# Side-chain swaps in a minibinder for a HIT family protein

The target is a HIT family protein from Alphaproteobacteria.

Target sequence: MFELHPTLEKDSIPVTETDGLLIRLINDARFPWLLIVPKVDGATELHDLTDHEYAAVMAMARSLGKVLKHAFDADKINTAAIGNMVPQLHIHVVARTRGDDAWPGPVWGAGTMVPMSDDEAARRIGLVRSALG

Starting minibinder: GVSPEAARLIEAFLERLRARYRELRDAGAKKGPEAAEITRRNGENLERRRRAKLEKASPEKRRELIELYDKLL

Structure prediction before any mutation:
């Protein structure tokens, strides 16, 4: 039975669920930052996924990258699977701009998350949902 | 330089952007000063980038961008 890891539940806000994927917004005002969590029990690595599951993840990562780059006028999109602290497979898609809090370094492990207002979270969620609909 | 009409369209959009980010900043202040400051900075950065793109765009592209950018507020 698939169950979202408690740390991912705590650190992110639900956006939508589609194509066997949970899409979540990291609660960090510093960066526009989405997670793709495949609803695959026991998956920790991309190679644990079937071809169909893998294709769904990559297509979503591509789509979310385009959404974020456009909506936030980003200089780059960073896409990664890390998992050293939270082994449950989740793919990060992050909009980066020159002068953001971590530029040019990665956001993973950089500083401290700054929770966003409900209004900002709703705005980001709405942008993503509208683009996926 | 841009035409006077283009300048008016650009400034009208940027006023809407600034107004939206003031709302977001005020909401962020309820979470604390750091969230409000990040929102303020993000709004300033976005204004600069969108002003530059709108000033360099052709008239047709500028109208497309403003329409898109308004939807993103």

None of these binders has been made or tested, so every structure and every effect on binding is a prediction.

## L72T

What happens when the binder's Leu72, on helix 3, becomes threonine?

Predicted binding is essentially unchanged, and the starting design stays in place. Like leucine, Thr72 rests against the target's Ala71 and Leu127, and its backbone hydrogen-bonds to Arg123. A smaller, more polar side chain appears able to do the same job.

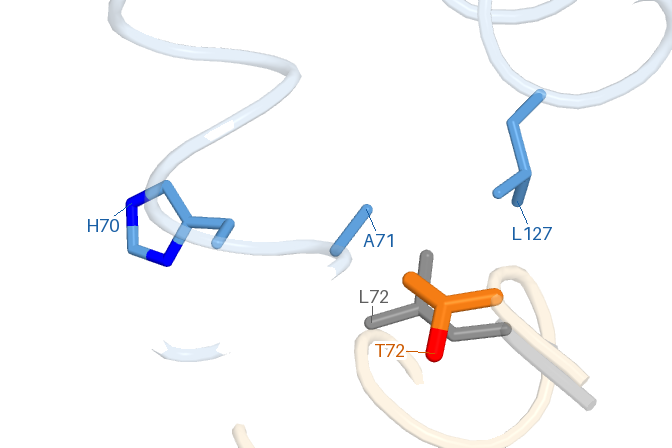
L72T, with the old side chain in gray, the new one in orange and the target's His70, Ala71 and Leu127 in blue. Throughout, dashed lines are the polar contacts of just the one model drawn; the discussion ignores those that don't recur across predictions.

## R41H + L68K

How does the binder fare with histidine at 41 on helix 2 and lysine at 68 on helix 3?

The pair is predicted to impair binding severely. Arg41 forms a salt bridge with the target's Asp101, while Leu68 has no consistent partner. The new design cannot be placed reliably on the target. Histidine, shorter and mostly neutral, may fail to sustain the bridge, though Lys68 could also contribute.

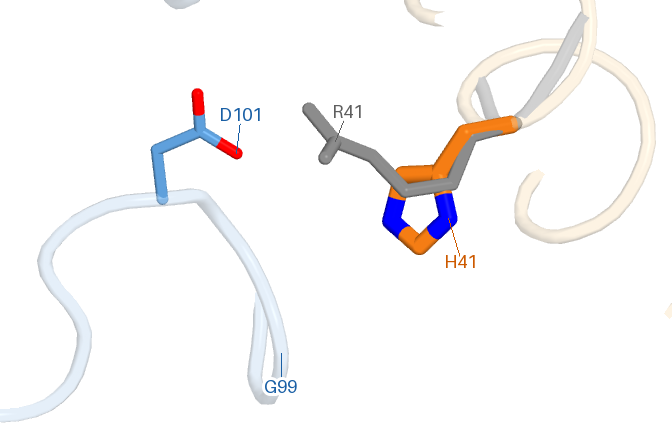
R41H, laid onto the earlier design's pose, with the target's Gly99 and Asp101.

## K31R + R49L

What follows from arginine at 31 on helix 1 and leucine at 49 on helix 2?

This design is far inferior by the score. Lys31 lies against the target's Met116 and Ser117. Arg49 pairs with Asp73 and hydrogen-bonds to the backbone of Phe72 and Asp73. Leucine's side chain can do neither, a plausible cost, but the new binding arrangement is too uncertain to separate the swaps.

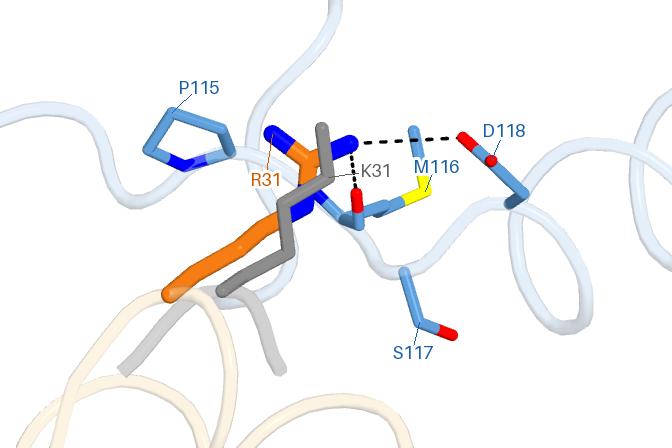
K31R beside the target's Pro115, Met116, Ser117 and Asp118.

## E34K + L72T

What if a charge reversal at 34 on helix 2 accompanies threonine at 72?

Together they are predicted to improve binding, giving a new best design so far. Lys34 touches the target's Val114 as Glu34 does, and Thr72 retains leucine's contacts. Because L72T alone makes little difference, E34K is the likelier source, though it is not tried alone. The unchanged contacts do not explain the gain.

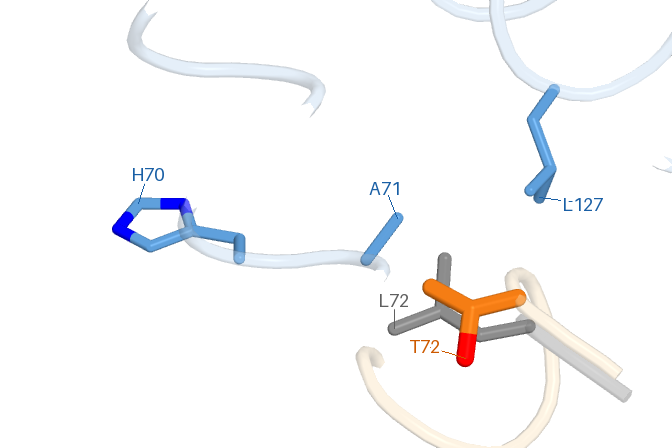
L72T next to the target's His70, Ala71 and Leu127.

## A35D + R41A

With Lys34 and Thr72 carried forward, what do aspartate at 35 and alanine at 41 do on helix 2?

They are predicted to impair binding greatly. Ala35 only grazes the target's Val114 and Pro115, and Arg41 pairs with Asp101. No dependable pose emerges after the swaps. Alanine cannot form that salt bridge, and aspartate brings charge near nonpolar residues, so either could be responsible.

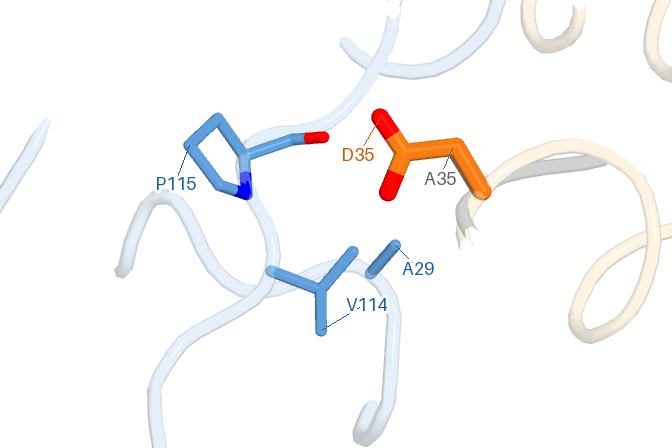
A35D, laid onto the earlier design's pose, with the target's Ala29, Val114 and Pro115.

## A27Y + K53R

How do tyrosine at 27 on helix 1 and arginine at 53 on helix 2 compare?

By the score, the result is far inferior to the best design so far. Ala27 sits at the fringe of the target's Ser117 and Asp119, while Lys53 forms a salt bridge with Asp73. The new contacts cannot be trusted. Tyrosine may crowd the target, or arginine may fit poorly despite preserving the charge.

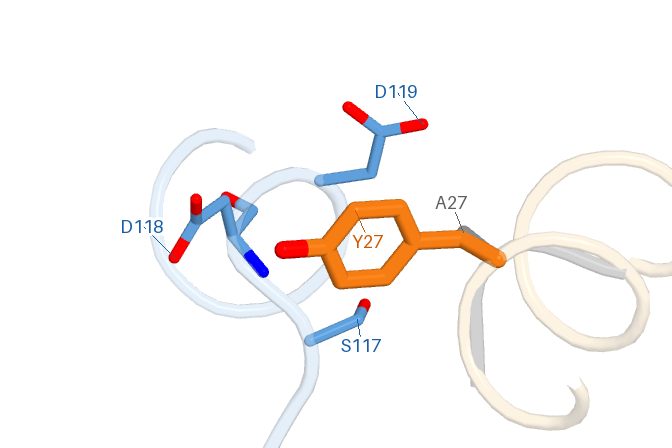
A27Y, laid onto the earlier design's pose, with the target's Ser117, Asp118 and Asp119.

## N42W + K53Y

What comes of placing aromatic rings at 42 and 53 on helix 2?

A large loss of binding is predicted. Asn42 makes only glancing contact with the target's Ala29 and Arg124, and Lys53 pairs with Asp73. The variant's position on the target is unresolved. Tyrosine removes the charge needed for that pairing, and tryptophan may be too bulky for its site.

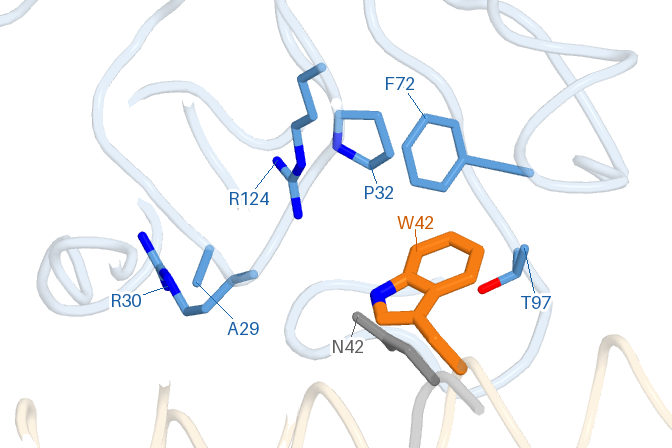
N42W among the target's Ala29, Arg30, Pro32, Phe72, Thr97 and Arg124.

## L24M + I38E

What is the effect of methionine at 24 on helix 1 with glutamate at 38 on helix 2?

These swaps are predicted to impair binding sharply. Leu24 nestles against the target's Asp119, Glu120 and Arg123, and Ile38 against Ala29, Arg30 and Val114. The model offers no reliable arrangement afterward. Glutamate puts a charge into a partly nonpolar site, which may be costly, while flexible methionine may pack less neatly than leucine.

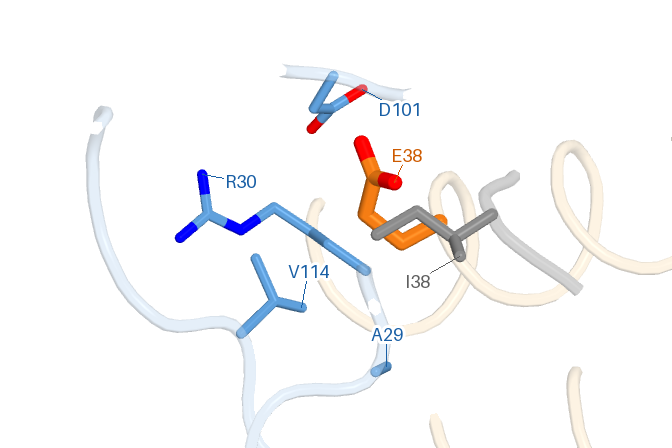
I38E with the target's Ala29, Arg30, Asp101 and Val114.

## K31R + I38L

How does the binder respond to arginine at 31 and leucine at 38?

It comes out far inferior by the score. Lys31 meets the target's Met116 and Ser117, and Ile38 meets Ala29, Arg30 and Val114, but the variant has no trustworthy pose. Both swaps preserve chemical class, so shape may matter: isoleucine branches nearer the backbone than leucine, and arginine has a broader tip than lysine. Neither swap is tested alone.

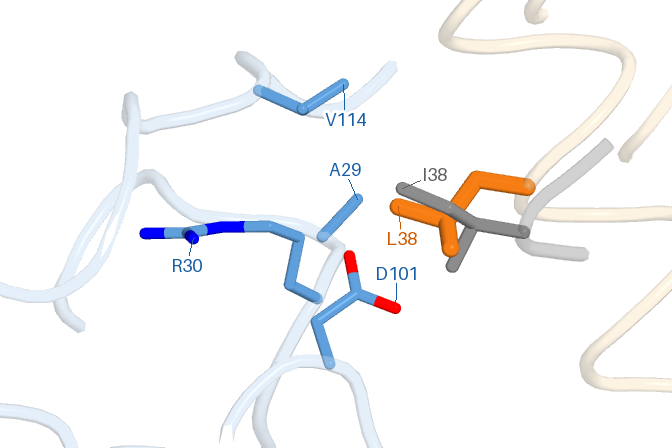
I38L with the target's Ala29, Arg30, Asp101 and Val114.

## R20K + K71R

What happens with lysine at 20 on helix 1 and arginine at 71 on helix 3?

The combination is predicted to impair binding. In the best design so far, Arg20 merely brushes the target's Arg123, whereas Lys20 packs against it. Position 71 stays in marginal contact with Leu127. Bringing like charges together at Arg123 might be unfavorable, but the contacts give no firm explanation.

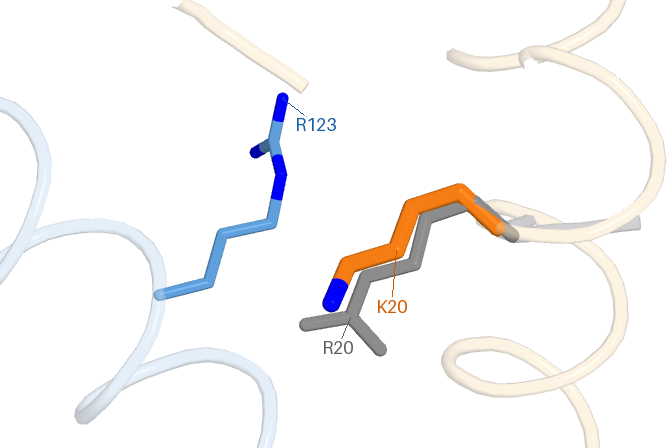
R20K beside the target's Arg123.

## T72I

What does isoleucine do in place of the binder's Thr72?

This design is inferior by the score. Ile72 still leans on the target's Ala71 and Leu127, but the backbone hydrogen bond to Arg123 disappears. Leucine and threonine both allow that bond, so polarity alone is an unlikely explanation. Isoleucine's combination of bulk and branching near the backbone may shift the end of the helix.

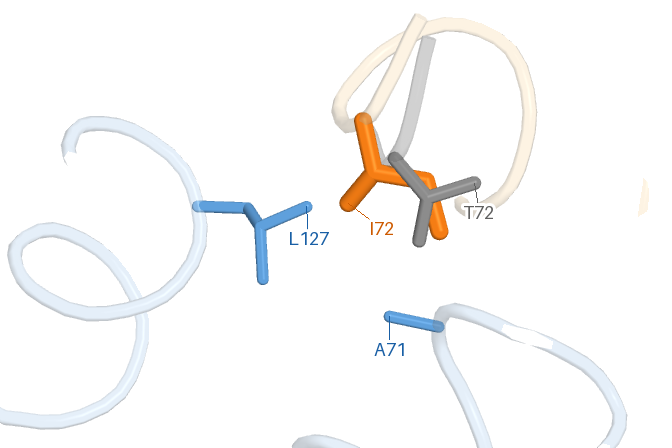
T72I against the target's Ala71 and Leu127.

## L24T + K34F

How do threonine at 24 and phenylalanine at 34 affect the binder?

Predicted binding falls steeply. Leu24 packs against the target's Asp119, Glu120 and Arg123, and Lys34 against Val114. Where the altered binder sits is uncertain. Threonine may be too short to replace leucine's packing, and a rigid ring may not suit a position that accepts flexible, charged side chains.

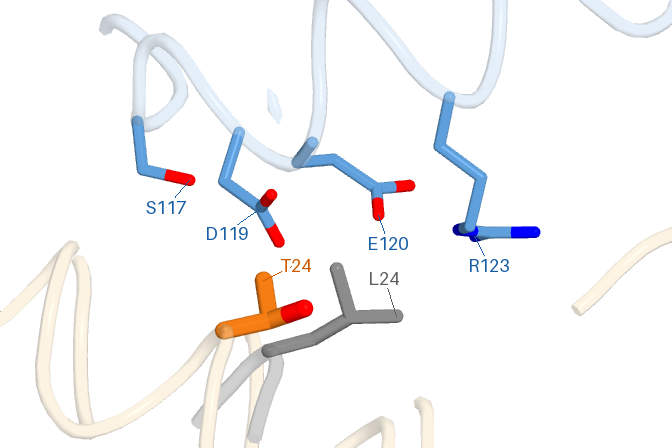
L24T with the target's Ser117, Asp119, Glu120 and Arg123.

## A35F + R50D

What results from phenylalanine at 35 and aspartate at 50, both on helix 2?

The score marks this design as far inferior. Ala35 lightly touches the target's Val114 and Pro115, while Arg50 hydrogen-bonds to the backbone of His70 and Ala71. No convincing complex is modelled for the variant. Aspartate cannot donate hydrogen bonds to backbone carbonyls as arginine can, and phenylalanine may need more room than position 35 offers.

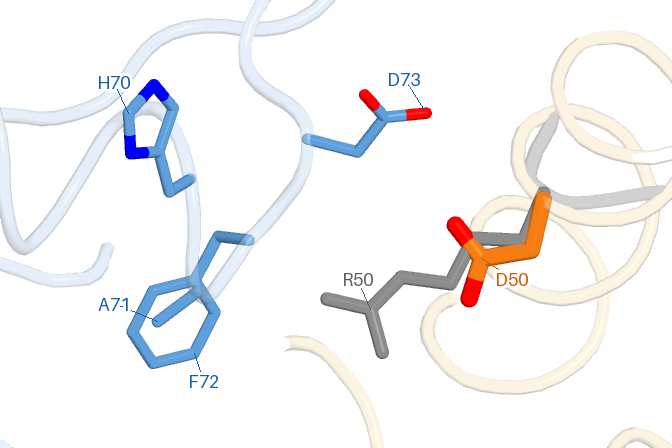
R50D, laid onto the earlier design's pose, with the target's His70, Ala71, Phe72 and Asp73.

## Y21W + N42Q

What do tryptophan at 21 on helix 1 and glutamine at 42 on helix 2 bring?

They are predicted to improve binding, and this becomes the best design so far. Trp21 packs against the target's Arg123, replacing tyrosine's hydrogen bond with a broad ring suited to contacting arginine. Gln42 hydrogen-bonds to the backbone of Ala29 and Arg30, probably because it reaches farther than asparagine. Meanwhile, the binder's Leu68 loses its contact with His70. The gain cannot be assigned to either swap alone.

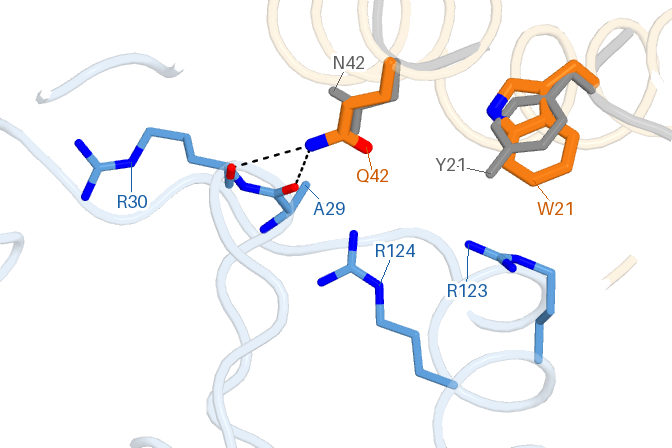
N42Q and Y21W with the target's Ala29, Arg30, Arg123 and Arg124.

## R20K + K53E

With Trp21 and Gln42 retained, what happens with lysine at 20 and glutamate at 53?

The swaps are predicted to impair binding heavily. Arg20 now forms a salt bridge with the target's Asp119, and Lys53 with Asp73. The variant cannot be positioned with confidence. Glutamate would be expected to repel Asp73, although Lys20, present in an earlier inferior design, may share responsibility.

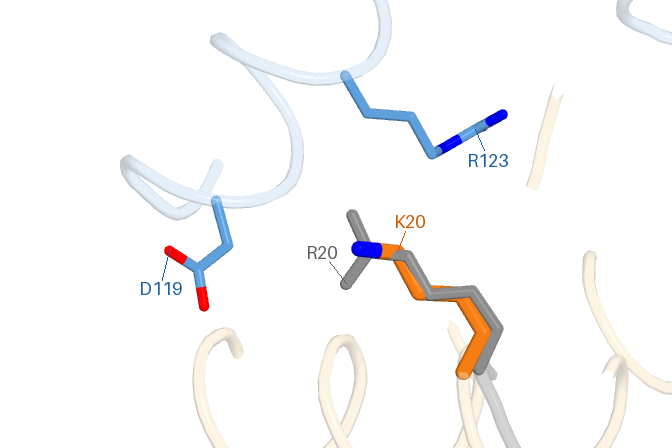
R20K with the target's Asp119 and Arg123.

## K53N + L73A

How does asparagine at 53 fare alongside alanine at the binder's last residue?

This design is far inferior by the score. Asn53 only skims the target's Asp73, losing lysine's salt bridge. Ala73, like leucine, hardly meets Arg123. The binder's Thr72 also loses its backbone hydrogen bond to Arg123, while Leu68 regains contact with His70. The lost polar interactions plausibly outweigh the restored packing.

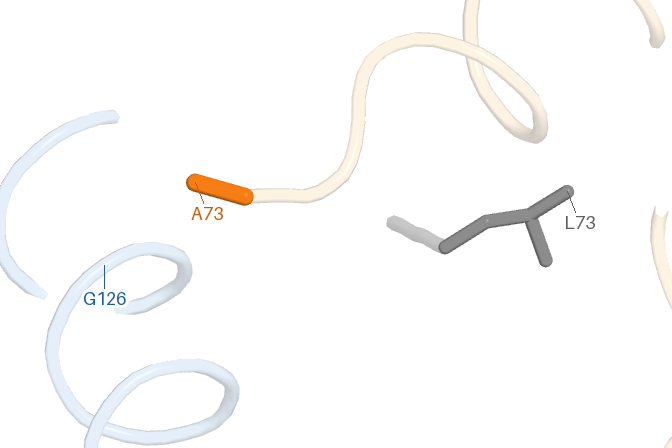
L73A, with the old binder laid onto the new pose, near the target's Gly126.

## K31I

What changes when the binder's Lys31 becomes isoleucine?

The swap is predicted to improve binding and joins the best design so far. Ile31 keeps contact with the target's Met116 and Ser117 and adds Pro115. A compact nonpolar side chain seems to suit this proline- and methionine-containing loop better than a long charged one. That fits the poor results with Arg31, although those designs carry other swaps.

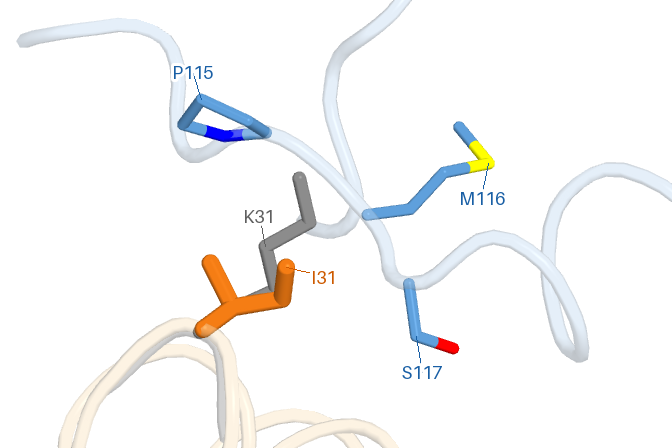
K31I against the target's Pro115, Met116 and Ser117.

## K71Q

What is the effect of glutamine in place of the binder's Lys71?

The score is about level, so Lys71 stays. Either residue makes only slight contact with the target's Leu127, suggesting that the positive charge here contributes little.

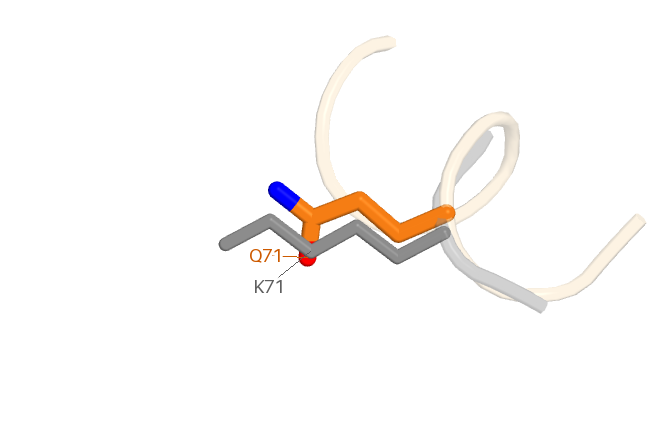
K71Q, with no target residue close enough to be drawn.

## The resulting binder

The best design overall carries Y21W + K31I + E34K + N42Q + L72T. It is far superior to the start by the score, and its interface is predicted with confidence.

Final sequence: GVSPEAARLIEAFLERLRARWRELRDAGAKIGPKAAEITRRQGENLERRRRAKLEKASPEKRRELIELYDKTL

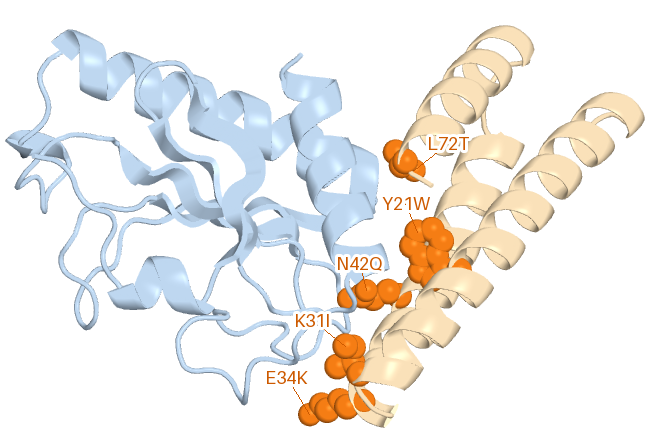
The whole final complex, with the target in pale blue, the binder in pale orange and the side chains that differ from the start as orange spheres.

## What this target wants from a binder

The predictions favor positive side chains facing the target's aspartates. In the final design, the binder's Arg20 pairs with Asp119, Arg49 with Asp75, and Lys53 with Asp73. Arg49 also hydrogen-bonds to the backbone of Asp73, and Arg50 to that of His70 and Ala71. Arg41 pairs with Asp101 in earlier models and seems worth keeping, although that bridge is not evident in the final one.

For packing, they favor the binder's Leu24 against Asp119, Glu120 and Arg123, Ile31 against Pro115 through Ser117, and Ile38 against Ala29, Arg30 and Val114, with Lys34 also beside Val114. Trp21 on the target's Arg123 is favored together with Gln42, whose amide reaches the backbone of Ala29 and Arg30. Position 72 accepts threonine or leucine, both of which preserve the backbone hydrogen bond to Arg123.

The predictions disfavor isoleucine at 72. They also argue against removing the positive charges at 41, 49, 50 and 53, replacing Leu24 or Ile38, and introducing large rings at 27, 34, 35 or 42. Those warnings rest on paired swaps, so each is less certain individually, and even like-for-like replacements deserve caution.